# Mutating a minibinder against a Tox-PL-2 domain-containing protein

The target is a Tox-PL-2 domain-containing protein from Cyanophyceae.

Target sequence: MGLVGANIISISIKHIRQIQTIIDDFENFQCVETAQAIQEYLVSQEIKGKRIKIYTGSSMGWDANIYDDLLGYAISVNGRHEGVSIIVNGMEVIYDNLHPNGLPRNQWLDNLKFDGKLYLGKQFQITEQYF

Starting binder: MVIEEVKRLIDRLNELQNELFSEGTDAERRRELAEEIREVARKIDEELEKAGVKYEPPHEAVDVLVKNANSRKKASKAFGKIMYAYFKAIRGLQ

Backbone model:
Amino acid sequence: MGLVGANIISISIKHIRQIQTIIDDFENFQCVETAQAIQEYLVSQEIKGKRIKIYTGSSMGWDANIYDDLLGYAISVNGRHEGVSIIVNGMEVIYDNLHPNGLPRNQWLDNLKFDGKLYLGKQFQITEQYF
Amino acid sequence: MVIEEVKRLIDRLNELQNELFSEGTDAERRRELAEEIREVARKIDEELEKAGVKYEPPHEAVDVLVKNANSRKKASKAFGKIMYAYFKAIRGLQ
């Protein structure tokens, strides 16, 4: 007991602070670069996680624009967004270029809007890749 | 139709921002692109005003973008605000 699983459960604050530092180097519309940098750091520290990717179903046109109503701006114009998911104190937390402090998964997904979601009952297509 | 023309102009904004934030774009070209974004936004505002749409024009965000074309942080956030304003304006037409 307390072998590989214990390392995943007990992420130290040092790693959370480094994730925040990494995110500070990126701006809006840089979600891929941010997720890649976070993943590379976590892999170097032997910390398990996953890439979480969302897609509106359209890479062009009106449904290619993703908005965050709480932030008050568009965060994607190609229908795609992504972040890195890790377990922090037993909870799945998503880090991306817009959220250096992370968000619980459901809050992260709920904050993001596109036209089809609001008016046509569409949902993001979600893809996850473990690392 | 007003909605279709505005959506076409928004596609043009997305094309301009792709070049604006491209790694190879130099500072002078960034300023030119920001001015082109301002001109496209002016055309969107004209279309919306002609149609009698009640909305909050993103003049401040456009001004921030033009004045800060070479600050990726300020320009990328300003562009996001421009797009959000037009997203909200078009929601009122639907």
């Amino acid at each position: 007991m307390g072998l590989v699983g214990a390392n995943i459960i007990s992420i130290s604050i040092k790693h959370i602070r480094q994730i925040q530092t990494i995110i500070d180097d990126f701006e809006n519309f840089q979600c891929v670069e941010t997720a890649q940098a976070i993943q590379e750091y976590l892999v170097s520290q032997e910390i398990k996680g996953k890439r979480i990717k969302i897609y509106t179903g359209s890479s062009m046109g009106w449904d290619a624009n993703i908005y965050d109503d709480l932030l008050g701006y568009a965060i994607s114009v190609n229908g795609r967004h992504e972040g890195v998911s890790i377990i922090v104190n037993g909870m799945e937390v998503i880090y991306d270029n817009l959220h250096p402090n992370g968000l619980p998964r459901n809050q992260w997904l709920d904050n993001l809007k596109f036209d089809g979601k609001l008016y046509l009952g569409k949902q993001f297509q979600i893809t996850e890749q473990y690392f | 139709m007003v909605i279709e023309e505005v959506k076409r102009l928004i596609d043009r904004l997305n094309e301009l921002q792709n070049e604006l934030f491209s790694e190879g774009t130099d500072a002078e070209r960034r300023r030119e692109l920001a001015e082109e974004i301002r001109e496209v936004a002016r055309k969107i505002d004209e279309e919306l005003e002609k149609a009698g749409v009640k909305y909050e024009p993103p003049h401040e965000a456009v001004d921030v973008l033009v004045k800060n074309a070479n600050s990726r942080k300020k320009a990328s956030k300003a562009f996001g605000k421009i797009m959000y304003a037009y997203f909200k304006a078009i929601r009122g037409l639907q």

Every structure and binding outcome described here is a computational prediction, not a measurement.

## Y84G and Q94V

The mutant carrying Y84G and Q94V probably has lower computed binding than the starting design, which remains the current lead. On binder helix 4, Y84 packs against target Y67, D69, G72 and Y73 and hydrogen bonds to D69. Glycine only grazes target Y67 and A74. Binder residue 94 makes little contact as either glutamine or valine, so losing the tyrosine is the likelier cost.

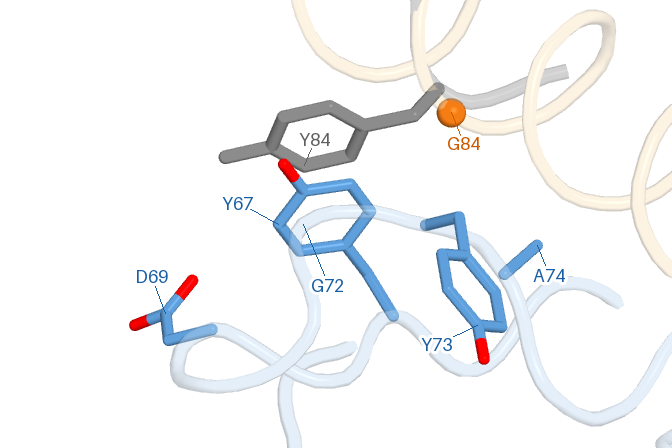
Binder mutation Y84G near target Y67, D69, G72, Y73 and A74, with the old side chain in gray, the new in orange and target residues in blue. Throughout, dashed lines are the polar contacts of just the one model drawn; a bond that most other predictions lack is treated as absent in the text.

## G80Y and Y84F

Together, G80Y and Y84F are predicted to weaken binding severely. In the current lead, G80 on helix 4 forms a backbone-to-backbone hydrogen bond with target A74, an approach that probably leaves no room for a ring. Phenylalanine at 84 also lacks the hydroxyl that bonds to target D69. The mutant has no reliable modelled pose, and either change could be responsible.

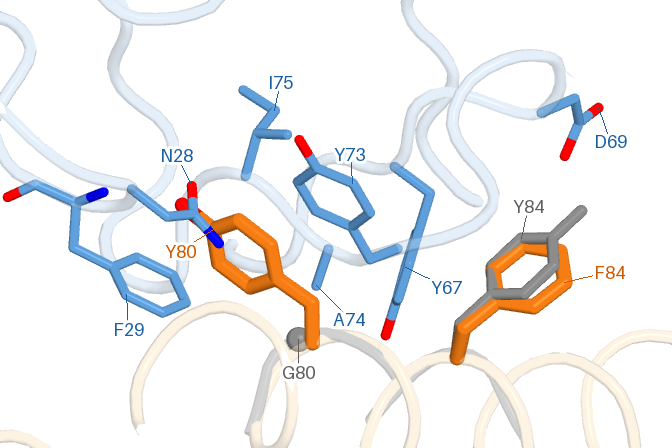
G80Y and Y84F, laid onto the earlier design's pose, with target N28, F29, Y67, D69, Y73, A74 and I75.

## K73N and F87V

With K73N and F87V, computed binding goes down sharply. Both sit on helix 4, where K73 lies against target E27 and F87 against target Y67 and L118. The mutant cannot be placed with confidence, but shortening both side chains plausibly sacrifices a favorable charge pairing and a hydrophobic contact.

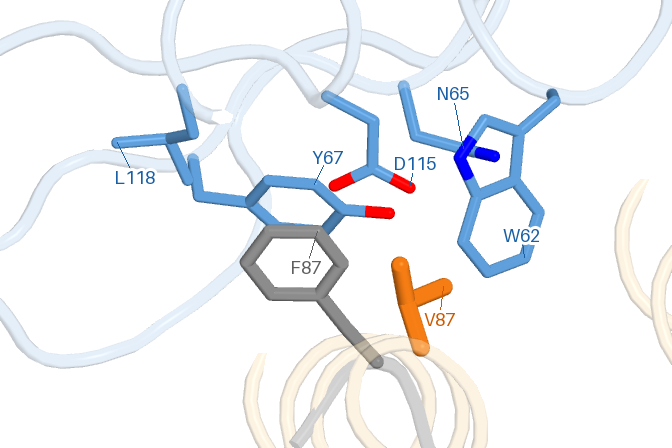
F87V with target W62, N65, Y67, D115 and L118.

## N14L and M83Q

N14L and M83Q are predicted to impair binding greatly. N14, on binder helix 1, hydrogen bonds to target N65 and rests on target V77; a leucine side chain cannot form that bond. M83, on helix 4, brushes target N65, Y67, A74 and V77, and glutamine may be too polar for this largely nonpolar patch. With no dependable pose, both explanations are tentative.

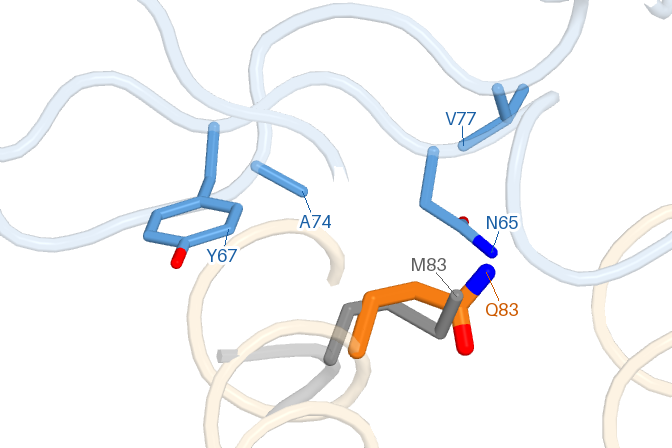
M83Q with target N65, Y67, A74 and V77.

## I3L and M83L

Computed binding goes up with I3L and M83L. Binder position 3, on helix 1, has no consistent target contact before or after. At 83, leucine settles against target A74, which methionine only skims, suggesting a better fit. Elsewhere, binder R91 trades packing on target Y119 for a salt bridge to target D69, and binder Q94 gains a hydrogen bond to target D115. Both mutations are carried forward as the current lead.

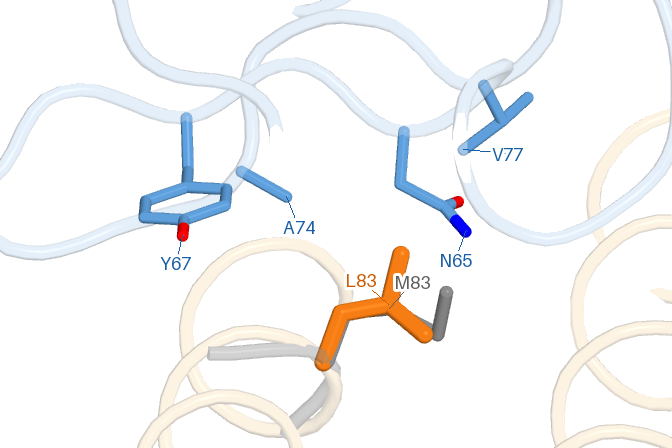
M83L with target N65, Y67, A74 and V77.

## S76E and L83F

The combination of S76E and L83F is predicted to weaken binding markedly. In the current lead, S76 on helix 4 nestles against target N28, with a hydrogen bond involving the backbone. Glutamate could crowd this loop and be repelled by target E27, while phenylalanine could overfill the space beside target A74. No trustworthy pose emerges to distinguish these possibilities.

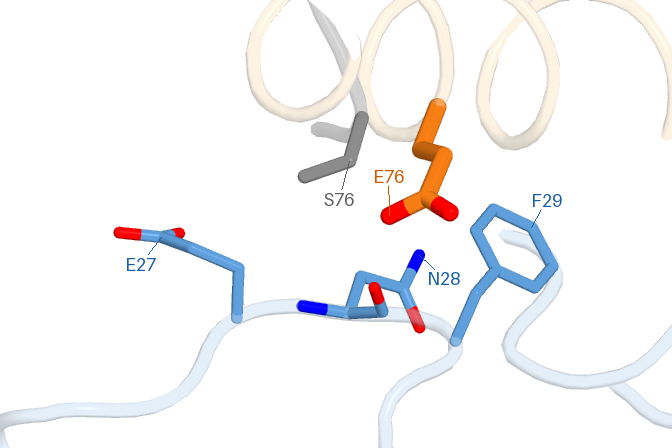
S76E with target E27, N28 and F29.

## K7F and N14W

Introducing K7F and N14W sends computed binding far down. On helix 1, K7 lies against target W62, while N14 contacts target N65 and V77. The mutant's placement is uncertain, but the rings may be too bulky here. Like leucine, tryptophan removes the small amide at 14 that hydrogen bonds to target N65.

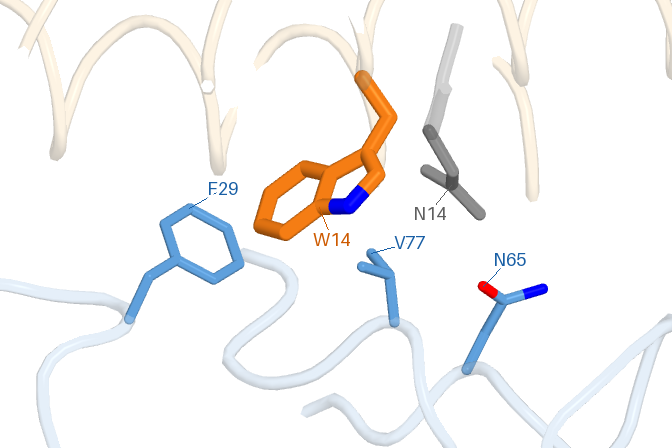
N14W with target F29, N65 and V77.

## D11S and I90S

D11S and I90S are predicted to strengthen binding greatly. Binder residue 11, on helix 1, only grazes target G61 in either form, and residue 90, on helix 4, packs on target W62 in both. Binder F87 shifts from target W62 and N65 toward L118, and binder Y84 loses packing on target D69. These contacts do not readily explain the gain. Both serines are kept in the current lead.

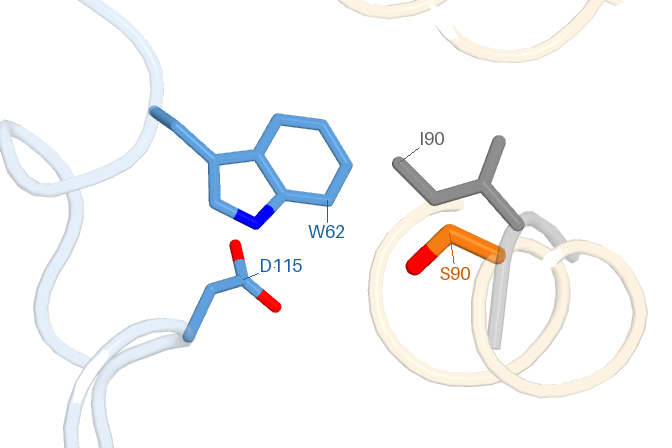
I90S with target W62 and D115.

## K73T and F79L

For K73T and F79L, computed binding goes down steeply. Threonine still touches target E27 and adds a hydrogen bond to it, though the positive charge is gone. Leucine loses the contact that F79, on helix 4, makes with target F29. Binder S76 also leaves target N28 and binder N14 leaves target V77. New hydrogen bonds from binder S11 and N14 to the backbone of target W62 and G61, respectively, apparently cannot compensate.

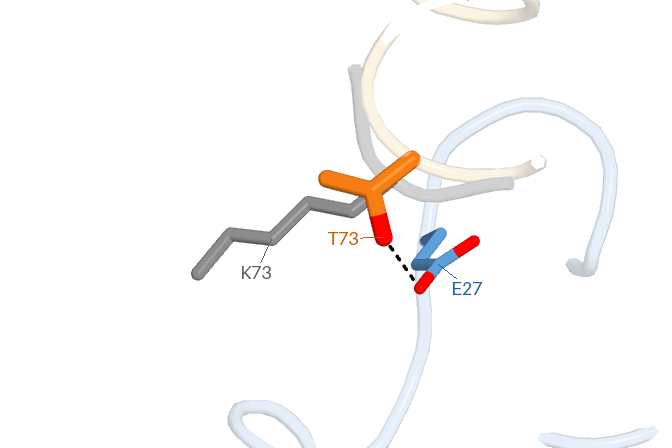
K73T with target E27.

## K77E and F79W

A large drop in computed binding follows K77E and F79W. Binder K77, on helix 4, lies along target Y73, whereas glutamate makes no lasting contact. Tryptophan still reaches target F29, but binder F21 loses that ring and binder S76 again leaves target N28. Considered alongside F79L, this suggests that phenylalanine has the size and shape this spot needs, although neither mutation is tested alone.

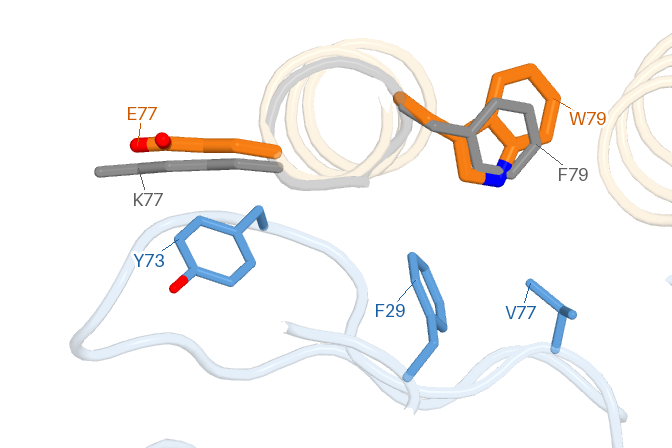
F79W and K77E with target F29, Y73 and V77.

## K77I and K81P

K77I and K81P are predicted to impair binding severely, and the mutant has no convincing pose. Isoleucine replaces the long, flexible lysine that rests on target Y73. Binder K81 makes only glancing contact with target G72 and Y73, but proline lacks a backbone NH and may distort helix 4 right beside G80.

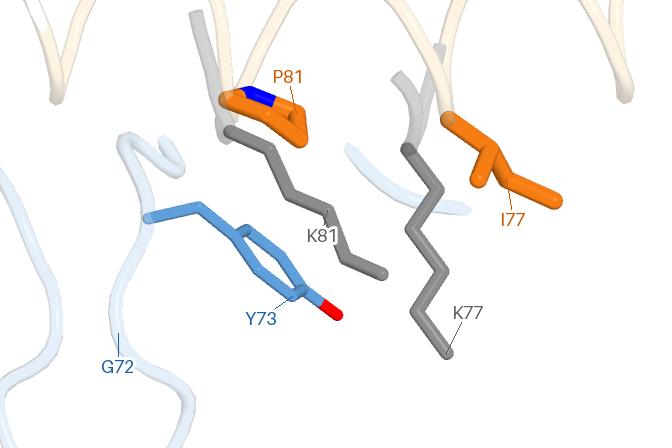
K81P and K77I with target G72 and Y73.

## R72Y and R91Q

The pair R72Y and R91Q is predicted to improve binding. On helix 4, R72 packs on target Q30. Tyrosine keeps that contact, adds target E27 and hydrogen bonds to the backbone of target N28. Binder residue 91 only brushes target L118 and Y119 before and after, so the tyrosine's fuller engagement of the loop is the likelier explanation. This mutant, with both mutations, becomes the current lead.

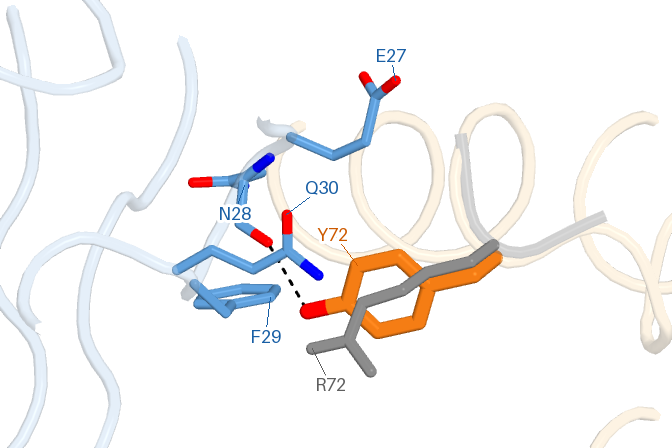
R72Y with target E27, N28, F29 and Q30.

## V64I and G92K

Computed binding is essentially unchanged by V64I and G92K. Neither binder position, on helices 3 and 4 respectively, makes sustained target contact before or after, which fits the neutral result. The current lead stays.

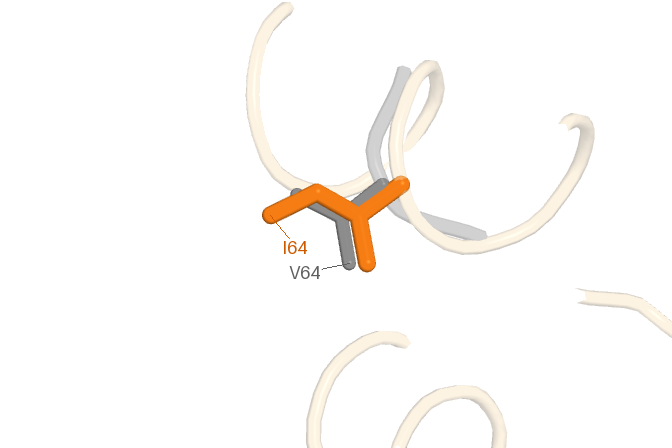
V64I, with no target residue close enough to be drawn.

## K7L and D26S

With K7L and D26S, computed binding holds about level. Leucine keeps the lysine's contact with target W62 and adds target Y119, while binder loop residue 26 stays clear of the target. Binder L3 and S90 also gain contact with target Y119, and binder Q17 with target V77. Extra contacts evidently need not raise predicted affinity, and neither mutation is kept.

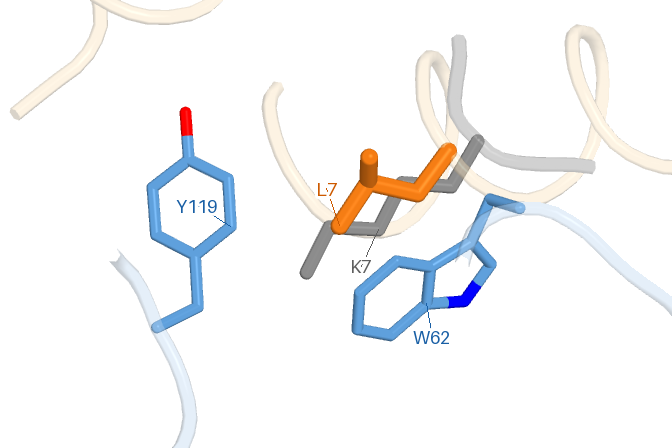
K7L with target W62 and Y119.

## L83I and Q94N

L83I and Q94N are predicted to weaken binding substantially. Isoleucine retains the leucine's contact with target A74 and adds target N65 and Y67. At the binder's C terminus, asparagine packs on target Y119 as glutamine does. The contacts do not account for the decline, though isoleucine's branch next to the backbone might sit poorly in helix 4.

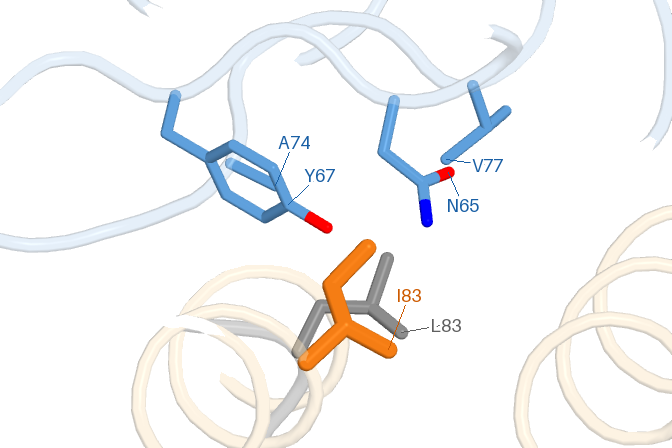
L83I with target N65, Y67, A74 and V77.

## Q17N and Y84L

Computed binding goes down with Q17N and Y84L. Binder residue 17, on helix 1, only skims target F29 and V77 either way. Leucine at 84 preserves packing on target Y67, G72 and Y73 but loses both packing and hydrogen bonding with D69, a plausible cause shared with the glycine mutant. Binder Q91 also takes over from Q94 against target Y119. The current lead stands.

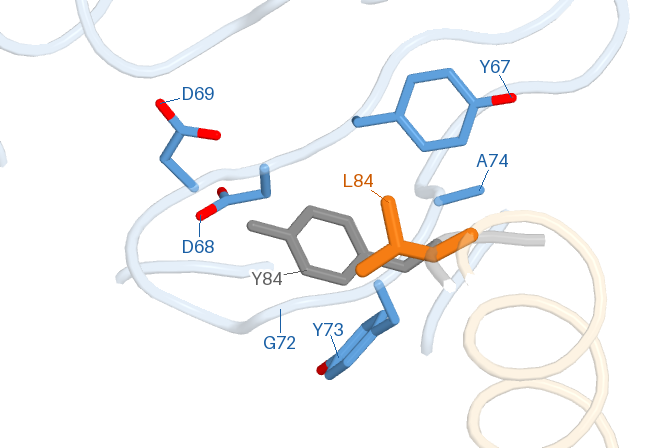
Y84L with target Y67, D68, D69, G72, Y73 and A74.

## The final design

The best design overall carries I3L, M83L, D11S, I90S, R72Y and R91Q. Its interface is modelled with confidence, and it is predicted to bind far better than the starting design.

Final binder: MVLEEVKRLISRLNELQNELFSEGTDAERRRELAEEIREVARKIDEELEKAGVKYEPPHEAVDVLVKNANSYKKASKAFGKILYAYFKASQGLQ

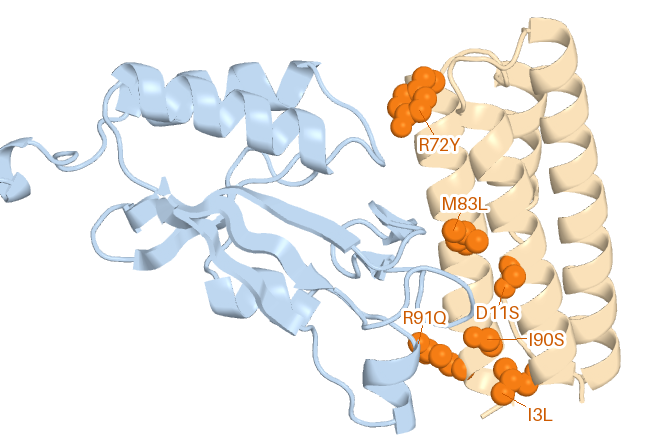
The final complex, with the target in pale blue, the binder in pale orange and side chains that differ from the start as orange spheres.

## What this target wants from a binder

The predictions favor an interface carried by helix 4 and supported by helix 1. Because mutations come in pairs, preferences at individual positions are inferences.

Against the target's strands, the favored binder residues are glycine at 80 for a close approach to A74, leucine at 83 beside it, and tyrosine at 84 to pack and hydrogen bond to D69. Binder K77 covers target Y73, and binder F87 covers target Y67, K113 and L118.

Along the target loop from E27 to Q30, the predictions favor tyrosine at binder position 72, lysine at 73, a small serine at 76, and phenylalanines at 21 and 79 against target F29. On helix 1, asparagine at 14 suits target N65, and either lysine or leucine at 7 suits target W62. Serines at binder positions 11 and 90 are favored together, for unclear reasons.

The predictions discourage added bulk at binder positions 14, 76, 79 and 80, proline within helix 4, and giving up Y84 or F87. At 83, glutamine, phenylalanine and even isoleucine all appear in mutants with much weaker computed binding, suggesting that shape matters there as well as hydrophobicity.